Refining a nanobody against a MarR family regulator

The target is a MarR family winged helix-turn-helix transcriptional regulator from Acetoanaerobium. The site is mostly helical, combining aromatic and aliphatic side chains with a stretch rich in glutamate.

Target sequence: MTENAIKQISEAFGKRLKDTGVTRIQWIAMFYINKHEMISPRELSKIMNVQDSSATRLIERMEKEDLIEKIPSEKDKRVTFVKLTSKGNSLFKTLIPYGDEFNNELIEGIDEEELEVFERVLQKMIENISKKG

Starting nanobody: QVQLVESGGGLVQAGGSLRLSCAASGFTAHVWRMEWYRQAPGKEREGVASITRRGHGTRYADSVKGRFTISRDNAKNTVYLQMNSLKPEDTAVYYCNVVSGYVFLPPINYWGQGTQVTVSA

The two are predicted to dock like this:
């Protein structure tokens, strides 16, 4: 049930972005990079729940498109951070409403208590599988 | 830029009351809920109370039920914690936490810097 719903939701959001020049996964990456101002690829992959290799390929594509830039860590030269370029930041400002509008469509007619129960149920299921040891 | 500013902490005698405030600003994504946590010296941070965005859903830790009330003023974008019948074991730094994000993405937790509450015997 949840897998099918998540797939449909993801496809619908991607469809909303069709003519914007960014994919769903690029929009999501820009969203988290913007919220953190600067973030490591490893932290980005964790937040987005994708494999490190997938985050690396996504970052390479976005860098090629001049949406993000890499900044070396002064503390540890083995670590890089990513941040939005001027182009990436300007573009994302025009794309923020797509997230807000889509979210409002998804929750339309759903009571806040129902959403809270839904979140709690999901967290309990995750907790149940994490207790195995 | 997101900002959470707690206030209202202080020193109070056992049996007394305090009202904590958390002023929130700068959120661009949907705020799901606001929460109060506390951390006593040498202990882990623990949840105290939570309130949903519209104020209709509240939850409390068992240790504070009946004594603490969480409330929200959406016009001021502020959440409150009314703490009555305070006990020495309520002594802690109290933190505001805001859970914000879209339903279709992992939410982000935002934390204030904390306000000290000290309850003397």
């Amino acid at each position: 049930m949840t897998e099918n719903a998540i797939k449909q939701i993801s496809e619908a959001f991607g469809k909303r972005l069709k003519d914007t020049g960014v994919t769903r996964i690029q929009w999501i990456a820009m969203f988290y990079i913007n919220k953190h101002e600067m973030i490591s690829p490893r932290e980005l992959s964790k937040i987005m729940n994708v494999q490190d290799s997938s985050a690396t390929r996504l970052i390479e594509r976005m860098e090629k498109e001049d949406l993000i830039e890499k900044i070396p860590s002064e503390k540890d030269k083995r670590v890089t951070f990513v941040k939005l370029t001027s182009k990436g930041n300007s573009l994302f400002k025009t794309l923020i409403p797509y997230g807000d509008e889509f979210n409002n469509e998804l929750i339309e007619g759903i009571d806040e208590e129902e959403l809270e129960v839904f979140e709690r149920v999901l967290q309990k299921m995750i907790e149940n599988i994490s207790k195995k040891g | 830029q997101v900002q959470l500013v707690e206030s209202g902490g202080g020193l109070v005698q056992a049996g007394g009351s305090l009202r904590l405030s958390c002023a929130a600003s700068g959120f661009t994504a949907h705020v799901w809920r606001m929460e109060w946590y506390r951390q006593a010296p040498g202990k882990e941070r623990e949840g105290v109370a939570s309130i949903t965005r519209r104020g209709h859903g509240t939850r409390y830790a068992d240790s504070v039920k009946g004594r603490f009330t969480i409330s929200r003023d959406n016009a001021k974008n502020t959440v409150y914690l009314q703490m009555n019948s305070l006990k020495p074991e309520d002594t802690a730094v109290y933190y505001c936490n805001v859970v914000s994000g879209y339903v279709f993405l992992p939410p982000i937790n935002y934390w204030g810097q904390g306000t000290q509450v000290t309850v003397s015997a």

Numbering runs sequentially along each chain and follows no antibody scheme. Every structure and binding outcome here is computed, and none is measured. Each trial makes replacements in the binder and is compared with the parent, the best design so far.

1. This trial puts valine in place of Thr52 in CDR2 and tryptophan in place of Tyr102 in CDR3. Thr52 grazes target Glu116, while Tyr102 lies against target Trp27, Phe31, Gly99 and Asn103 and hydrogen-bonds to Asp100. Predicted binding is impaired. No reliable pose emerges, so the cause is unclear, though tryptophan may be too bulky here.

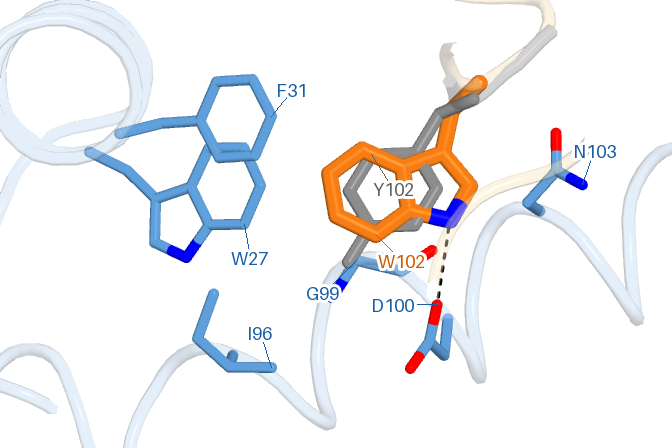
Tryptophan in place of Tyr102 near target Trp27, Phe31 and Asp100, with the old side chain gray, the new one orange and target residues blue. Each close-up shows one of several predicted models, with close polar atoms joined by dashes; the description keeps to bonds found in a majority of the models.

2. CDR1 takes isoleucine in place of Thr28 and proline in place of His30, which only brush target Asp100 and Asn103, respectively. Arginine goes in place of Thr52, and tyrosine in place of Val103, which contacts target Leu106 and Ile107. Put simply, the binder is predicted to stick more tightly, and it becomes the parent. Ile28 meets target Phe31, Lys35 and Ile96, while Pro30 stays marginal. Arg52 forms a salt bridge with target Glu119, displacing the binder's Arg33. Tyr103 keeps a backbone hydrogen bond to target Asn103, reaches Leu115 and Phe118, and hydrogen-bonds to Glu119. The added contact probably helps, but no single replacement can be credited.

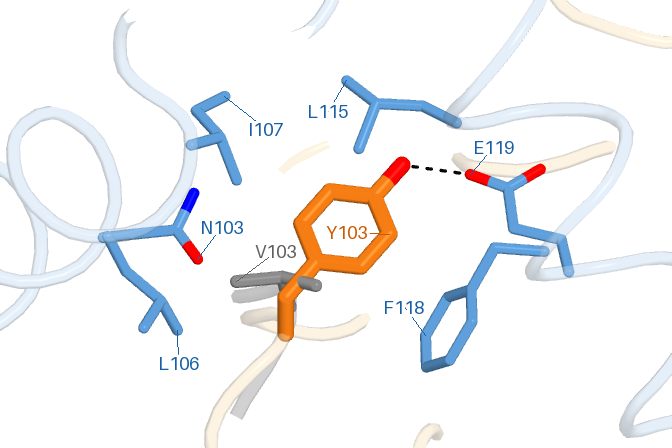
Tyrosine in place of Val103, with target Ile107, Leu115, Phe118 and Glu119.

3. Next come tyrosine in place of Phe27, a CDR1 residue skimming target Lys35, and alanine in place of Phe104, which nestles among target Phe13, Phe102, Asn103 and Leu106. In summary, this is a predicted setback. Tyr27 gains hydrogen bonds to target Lys35 and Asp100, but Ala104 hardly reaches Ile9 and Leu106. Emptying a hydrophobic pocket probably costs more than the new bonds repay.

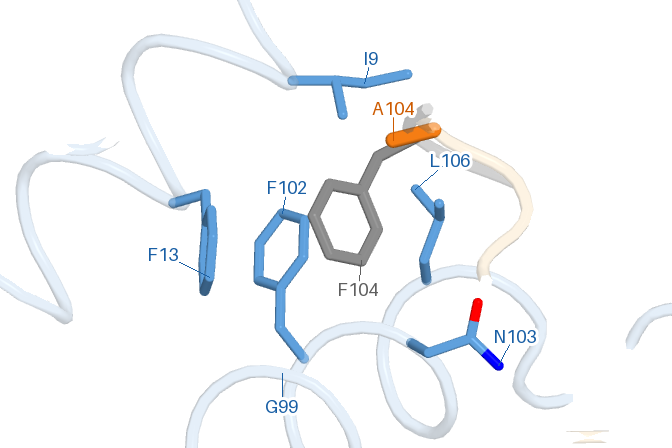
Alanine in place of Phe104, with target Phe13, Phe102 and Leu106.

4. Isoleucine in place of Tyr102 and arginine in place of Phe104 remove the rings that contact target Trp27 and Phe13, respectively. The modelled interaction is far weaker than the parent's, with no dependable pose. Burying a charge among nonpolar side chains is a plausible cause, as is losing the tyrosine's packing and hydrogen bond.

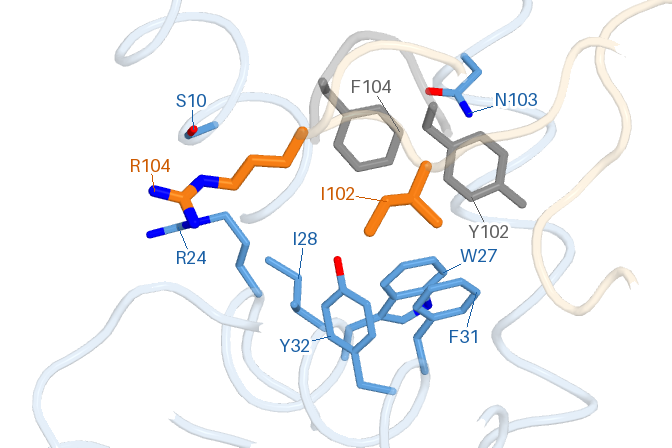
Isoleucine in place of Tyr102 and arginine in place of Phe104, with target Arg24, Trp27 and Phe31.

5. Asparagine goes in place of Arg52 and valine in place of Tyr103, both of which bond to target Glu119. The pair has essentially no effect on predicted binding, and the parent stays. Asn52 hydrogen-bonds to target Glu116, Val103 keeps the backbone bond to Asn103, and the binder's Arg33 recovers its salt bridge with Glu119. Neighbors seem able to compensate, which suggests that the CDR1 replacements contribute to the gain in trial 2.

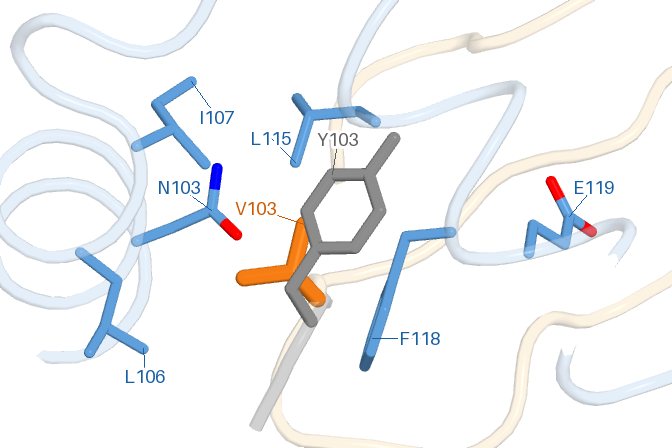
Valine in place of Tyr103, with target Asn103, Leu106, Ile107 and Glu119.

6. This trial puts leucine in place of Tyr102, the partner of target Asp100, and tryptophan in place of Phe104, beside target Phe13. Computed binding is impaired. Leu102 retains most of the packing but cannot hydrogen-bond to Asp100, and Trp104 keeps the old contacts while adding target Ile9. The missing bond or the larger ring could be responsible.

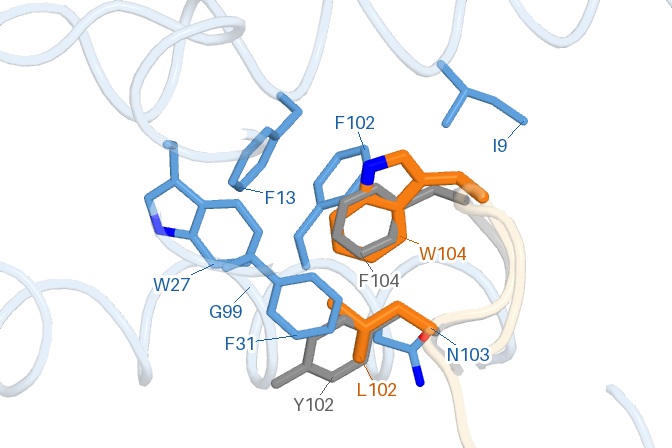
Leucine in place of Tyr102 and tryptophan in place of Phe104, with target Phe13, Trp27, Phe31 and Phe102.

7. Tyrosine goes in place of Arg54, a CDR2 residue resting on target Glu112, and arginine in place of Phe104 in the hydrophobic pocket. The binder is expected to stick much less tightly, and its placement is uncertain. Arg104 is shared with trial 4, making a buried charge the likelier culprit.

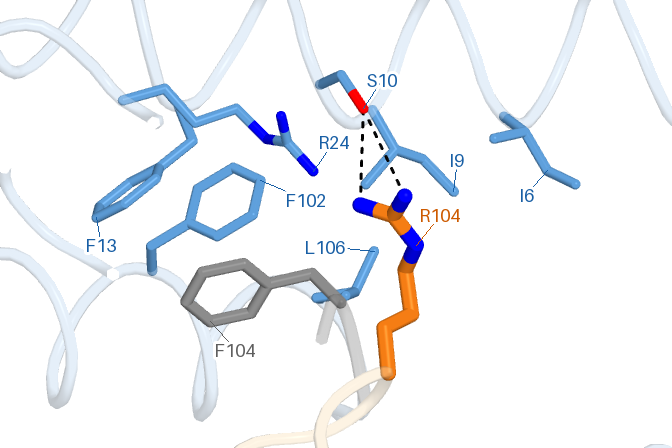
Arginine in place of Phe104, with target Ile9, Phe13, Phe102 and Leu106.

8. The replacements are leucine in place of Ala29, lysine in place of Arg52, proline in place of Arg53 and leucine in place of Phe104. Ala29 touches target Phe31, both arginines pair with target Glu119, Arg53 also pairs with Glu112, and Phe104 fills its pocket. The prediction is a large setback, without a trustworthy pose. Proline may distort CDR2, but with all three loops altered the cause stays open.

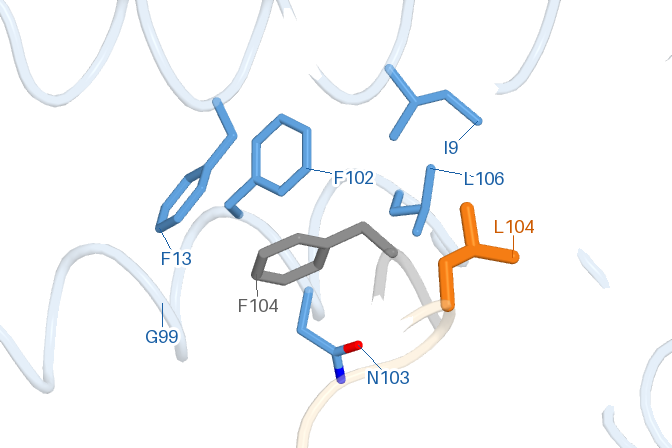
Leucine in place of Phe104, with target Phe13, Phe102 and Leu106.

9. Asparagine in place of Arg54, next to target Glu112, accompanies leucine in place of Phe104, next to target Phe13 and Phe102. The modelled interaction is weaker than the parent's. Asn54 hydrogen-bonds to Glu112, but Leu104 contacts only target Ile9 and Leu106. Being hydrophobic is apparently not enough, since leucine loses touch with the pocket's aromatic walls.

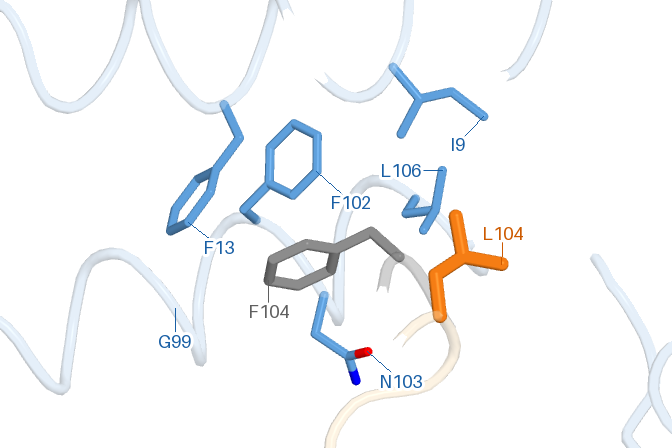
Leucine in place of Phe104, with target Ile9, Phe13, Phe102 and Leu106.

10. Threonine goes in place of Arg52, serine in place of Arg53, and valine in place of both Tyr103 and Ile108. The first three bond to target Glu119, while Ile108 in CDR3 touches target Tyr32 and His36. Together they leave predicted binding about unchanged, and the parent stays. Thr52 and Ser53 hydrogen-bond to target Glu112, Val103 keeps its backbone bond, and Val108 meets target Tyr32 and Lys35. The binder's Arg33 again takes up Glu119, so the acidic stretch seems to accept several polar arrangements.

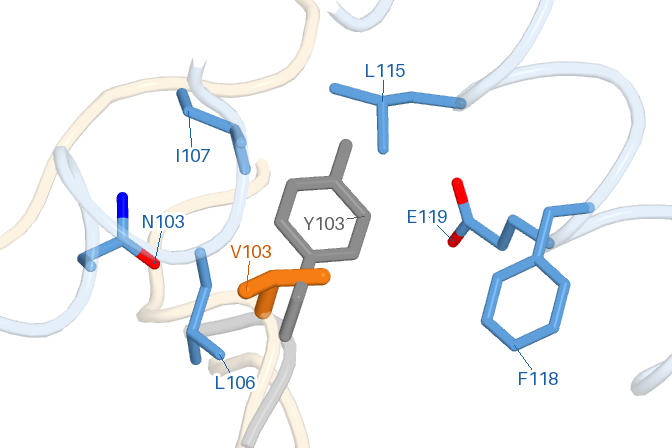
Valine in place of Tyr103, with target Asn103, Leu106 and Ile107.

11. This trial puts aspartate in place of both Phe27 and Tyr102, leucine in place of Phe104, and valine in place of Leu105. Phe27 skims target Lys35, and the three CDR3 residues cover target Phe13, Trp27, Ile28 and Phe31. Predicted binding is severely impaired, and no convincing pose results. Besides the lost rings, Asp102 may be repelled by target Asp100.

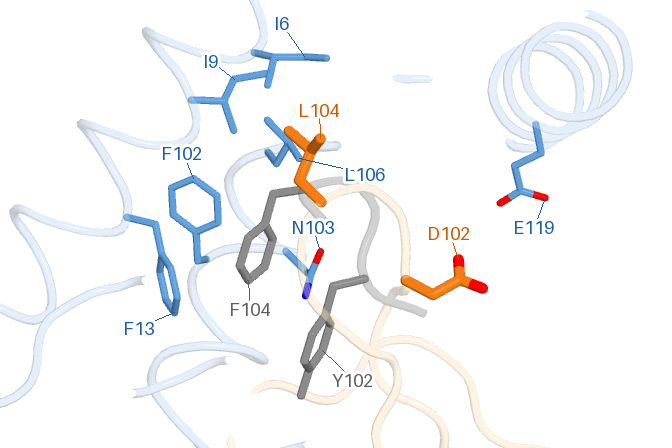
Aspartate in place of Tyr102 and leucine in place of Phe104, with target Phe13, Phe102 and Leu106.

12. Valine goes in place of both Arg54 and Tyr102, phenylalanine in place of Tyr103, and tyrosine in place of Leu105. The old residues contact target Glu112, Asp100, Glu119 and Ile28, respectively. Put simply, the binder is predicted to stick far less tightly, with no clear pose. Both tyrosine hydroxyls are gone, but trial 5 tolerates that loss at 103, so suspicion falls more on Val102 or a bulky Tyr105.

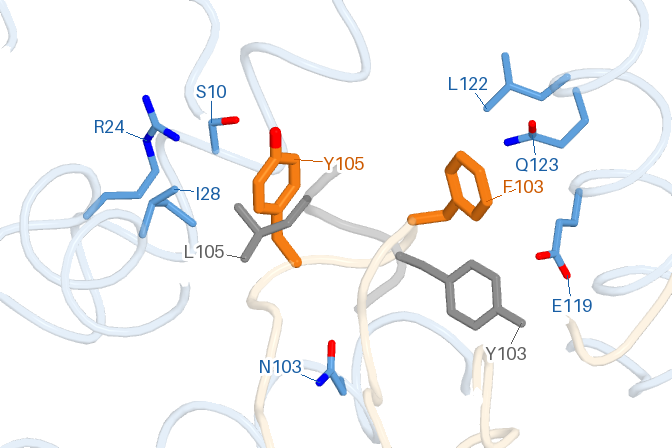
Phenylalanine in place of Tyr103 and tyrosine in place of Leu105, with target Ile28, Asn103 and Glu119.

13. Tryptophan in place of Tyr102 and leucine in place of Phe104 alter the residues facing target Trp27 and Phe13, respectively. The computed result is a setback. Trp102 keeps most of the packing and a hydrogen bond to target Asp100, while Leu104 touches target Phe13 and Phe102 but loses Asn103 and Leu106. As in trial 9, leucine seems unable to span the pocket.

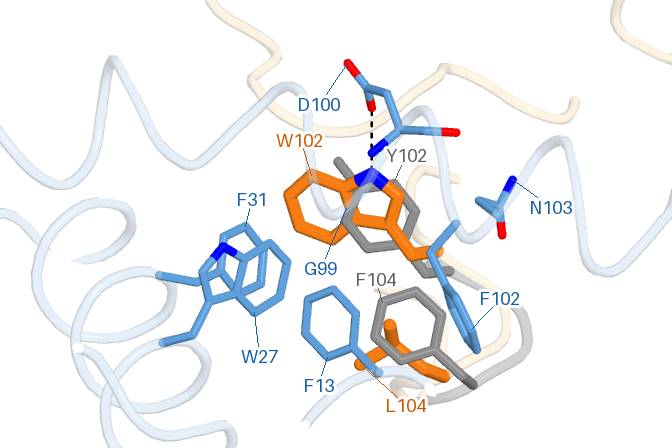
Tryptophan in place of Tyr102 and leucine in place of Phe104, with target Phe13, Trp27, Asp100 and Phe102.

14. Isoleucine goes in place of Arg52, which pairs with target Glu119, and valine in place of Ile108, on target Tyr32. The modelled interaction roughly matches that of the parent, which is retained. Ile52 rests on target Glu116 and Val108 still meets Tyr32, while the binder's Arg33 pairs with Glu119 and its His56 hydrogen-bonds to Glu113. Position 52 appears not to need a charge when neighbors can step in.

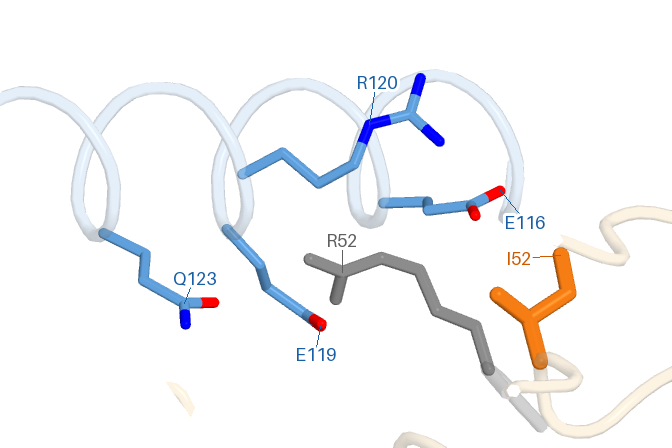
Isoleucine in place of Arg52, with target Glu116, Glu119 and Arg120.

15. This trial puts lysine in place of Arg53 and tyrosine in place of Arg54, both at target Glu112. It adds asparagine in place of Tyr102, at target Trp27 and Phe31, and tryptophan in place of Tyr110, a CDR3 residue on target Lys35. The combination greatly weakens predicted binding and gives no reliable pose. A small polar residue at 102 probably covers the target's rings poorly, though the other replacements may contribute.

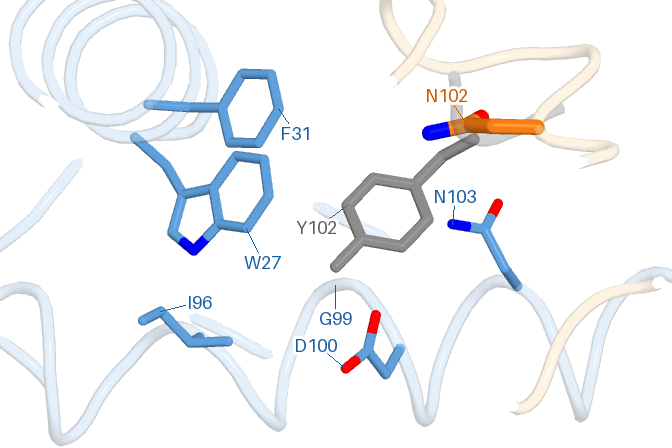
Asparagine in place of Tyr102, with target Trp27, Phe31 and Asp100.

16. CDR3 takes isoleucine in place of Leu105, which lies on target Ile28 and Phe31, and leucine in place of Pro107, which has no consistent target contact. Predicted binding is greatly improved, and this design becomes the parent. Ile105 keeps the same partners, and Leu107 reaches target Glu119. The binder's Trp32 shifts onto target Ile107 and Glu112, and its Arg52 moves its salt bridge from Glu119 to Glu116. So little new contact hardly explains the size of the gain. Removing proline may let the loop settle better, but neither replacement is tested alone.

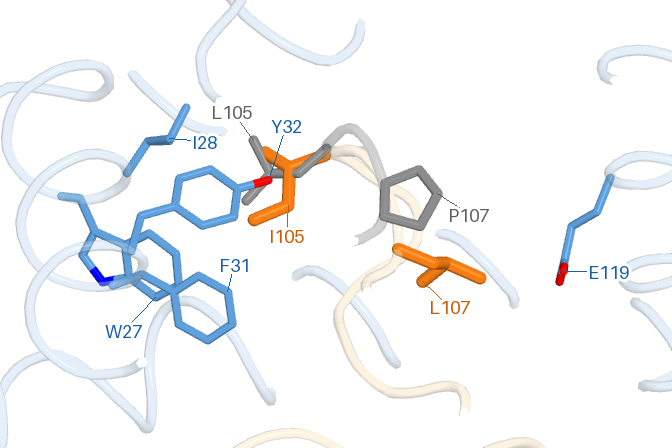
Isoleucine in place of Leu105 and leucine in place of Pro107, with target Ile28, Phe31 and Glu119.

17. Tyrosine goes in place of Arg52 and histidine in place of Arg53, which now pair with target Glu116 and Glu112, respectively. Arginine goes in place of Tyr102, at target Trp27 and Asp100, and alanine in place of Leu107, at target Glu119. The binder is expected to stick much less tightly, and no credible pose is found. Since trial 10 tolerates losing both arginines, the replacements at 102 and 107 are the likelier causes.

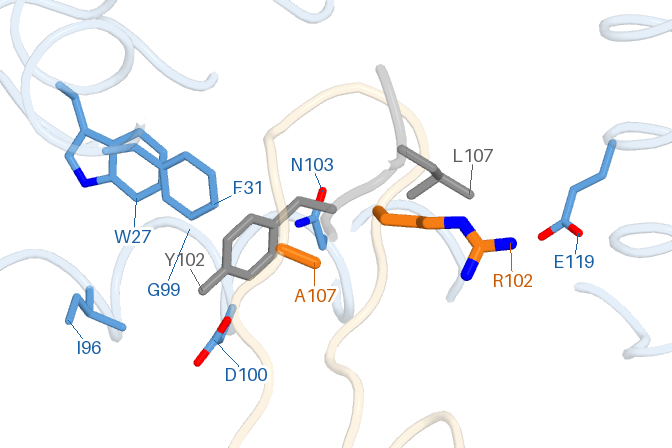
Arginine in place of Tyr102 and alanine in place of Leu107, with target Trp27, Asp100 and Glu119.

18. The replacements are valine in place of Ile28, glycine in place of Tyr103, leucine in place of Phe104 and tryptophan in place of Tyr110. The old residues touch target Ile96, Ile107, Phe13 and Lys35, respectively. In summary, this is a large predicted setback, with the pose unresolved. Glycine may loosen the loop just as leucine underfills the neighboring pocket.

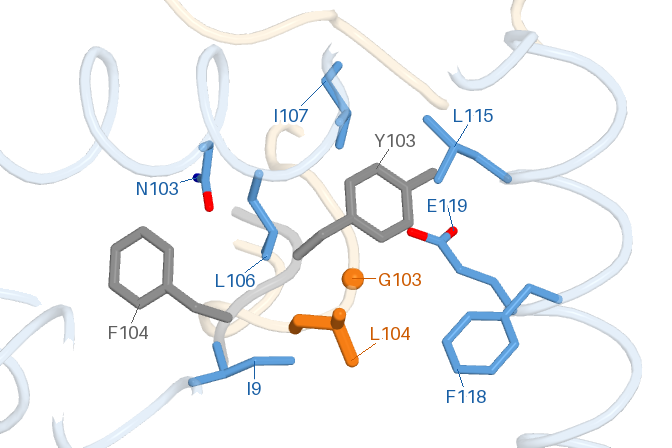
Glycine in place of Tyr103 and leucine in place of Phe104, with target Asn103, Leu106 and Ile107.

The best design overall comes from trial 16 and differs from the start by Ile28, Pro30, Arg52, Tyr103, Ile105 and Leu107. It is predicted to bind far better than the starting nanobody, with moderate confidence in the modelled interface.

Final nanobody: QVQLVESGGGLVQAGGSLRLSCAASGFIAPVWRMEWYRQAPGKEREGVASIRRRGHGTRYADSVKGRFTISRDNAKNTVYLQMNSLKPEDTAVYYCNVVSGYYFIPLINYWGQGTQVTVSA

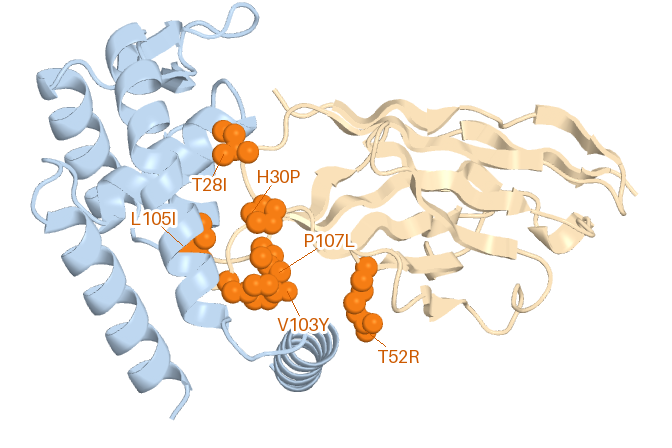
The final complex, with the target pale blue, the binder pale orange and side chains that differ from the start as orange spheres.

The predictions favor a binder anchored by CDR3. Position 102 suits tyrosine, whose ring lies against target Trp27 and Phe31 while it hydrogen-bonds to Asp100. Position 104 suits phenylalanine, in the pocket beside target Phe13 and Phe102. Every trial replacing either is predicted to bind less well, although each includes other replacements. Position 103 accepts tyrosine or valine, both keeping the backbone bond to target Asn103.

Around this core, the models favor isoleucine at 105 together with leucine at 107, and isoleucine at 28 reaching target Ile96. Target Glu112, Glu116 and Glu119 suit arginines or other hydrogen-bond donors from binder positions 33 and 52 to 54, with considerable freedom at 52. The predictions argue against charged or small side chains at 102 and 104, and against assuming that leucine or tryptophan can stand in for either ring.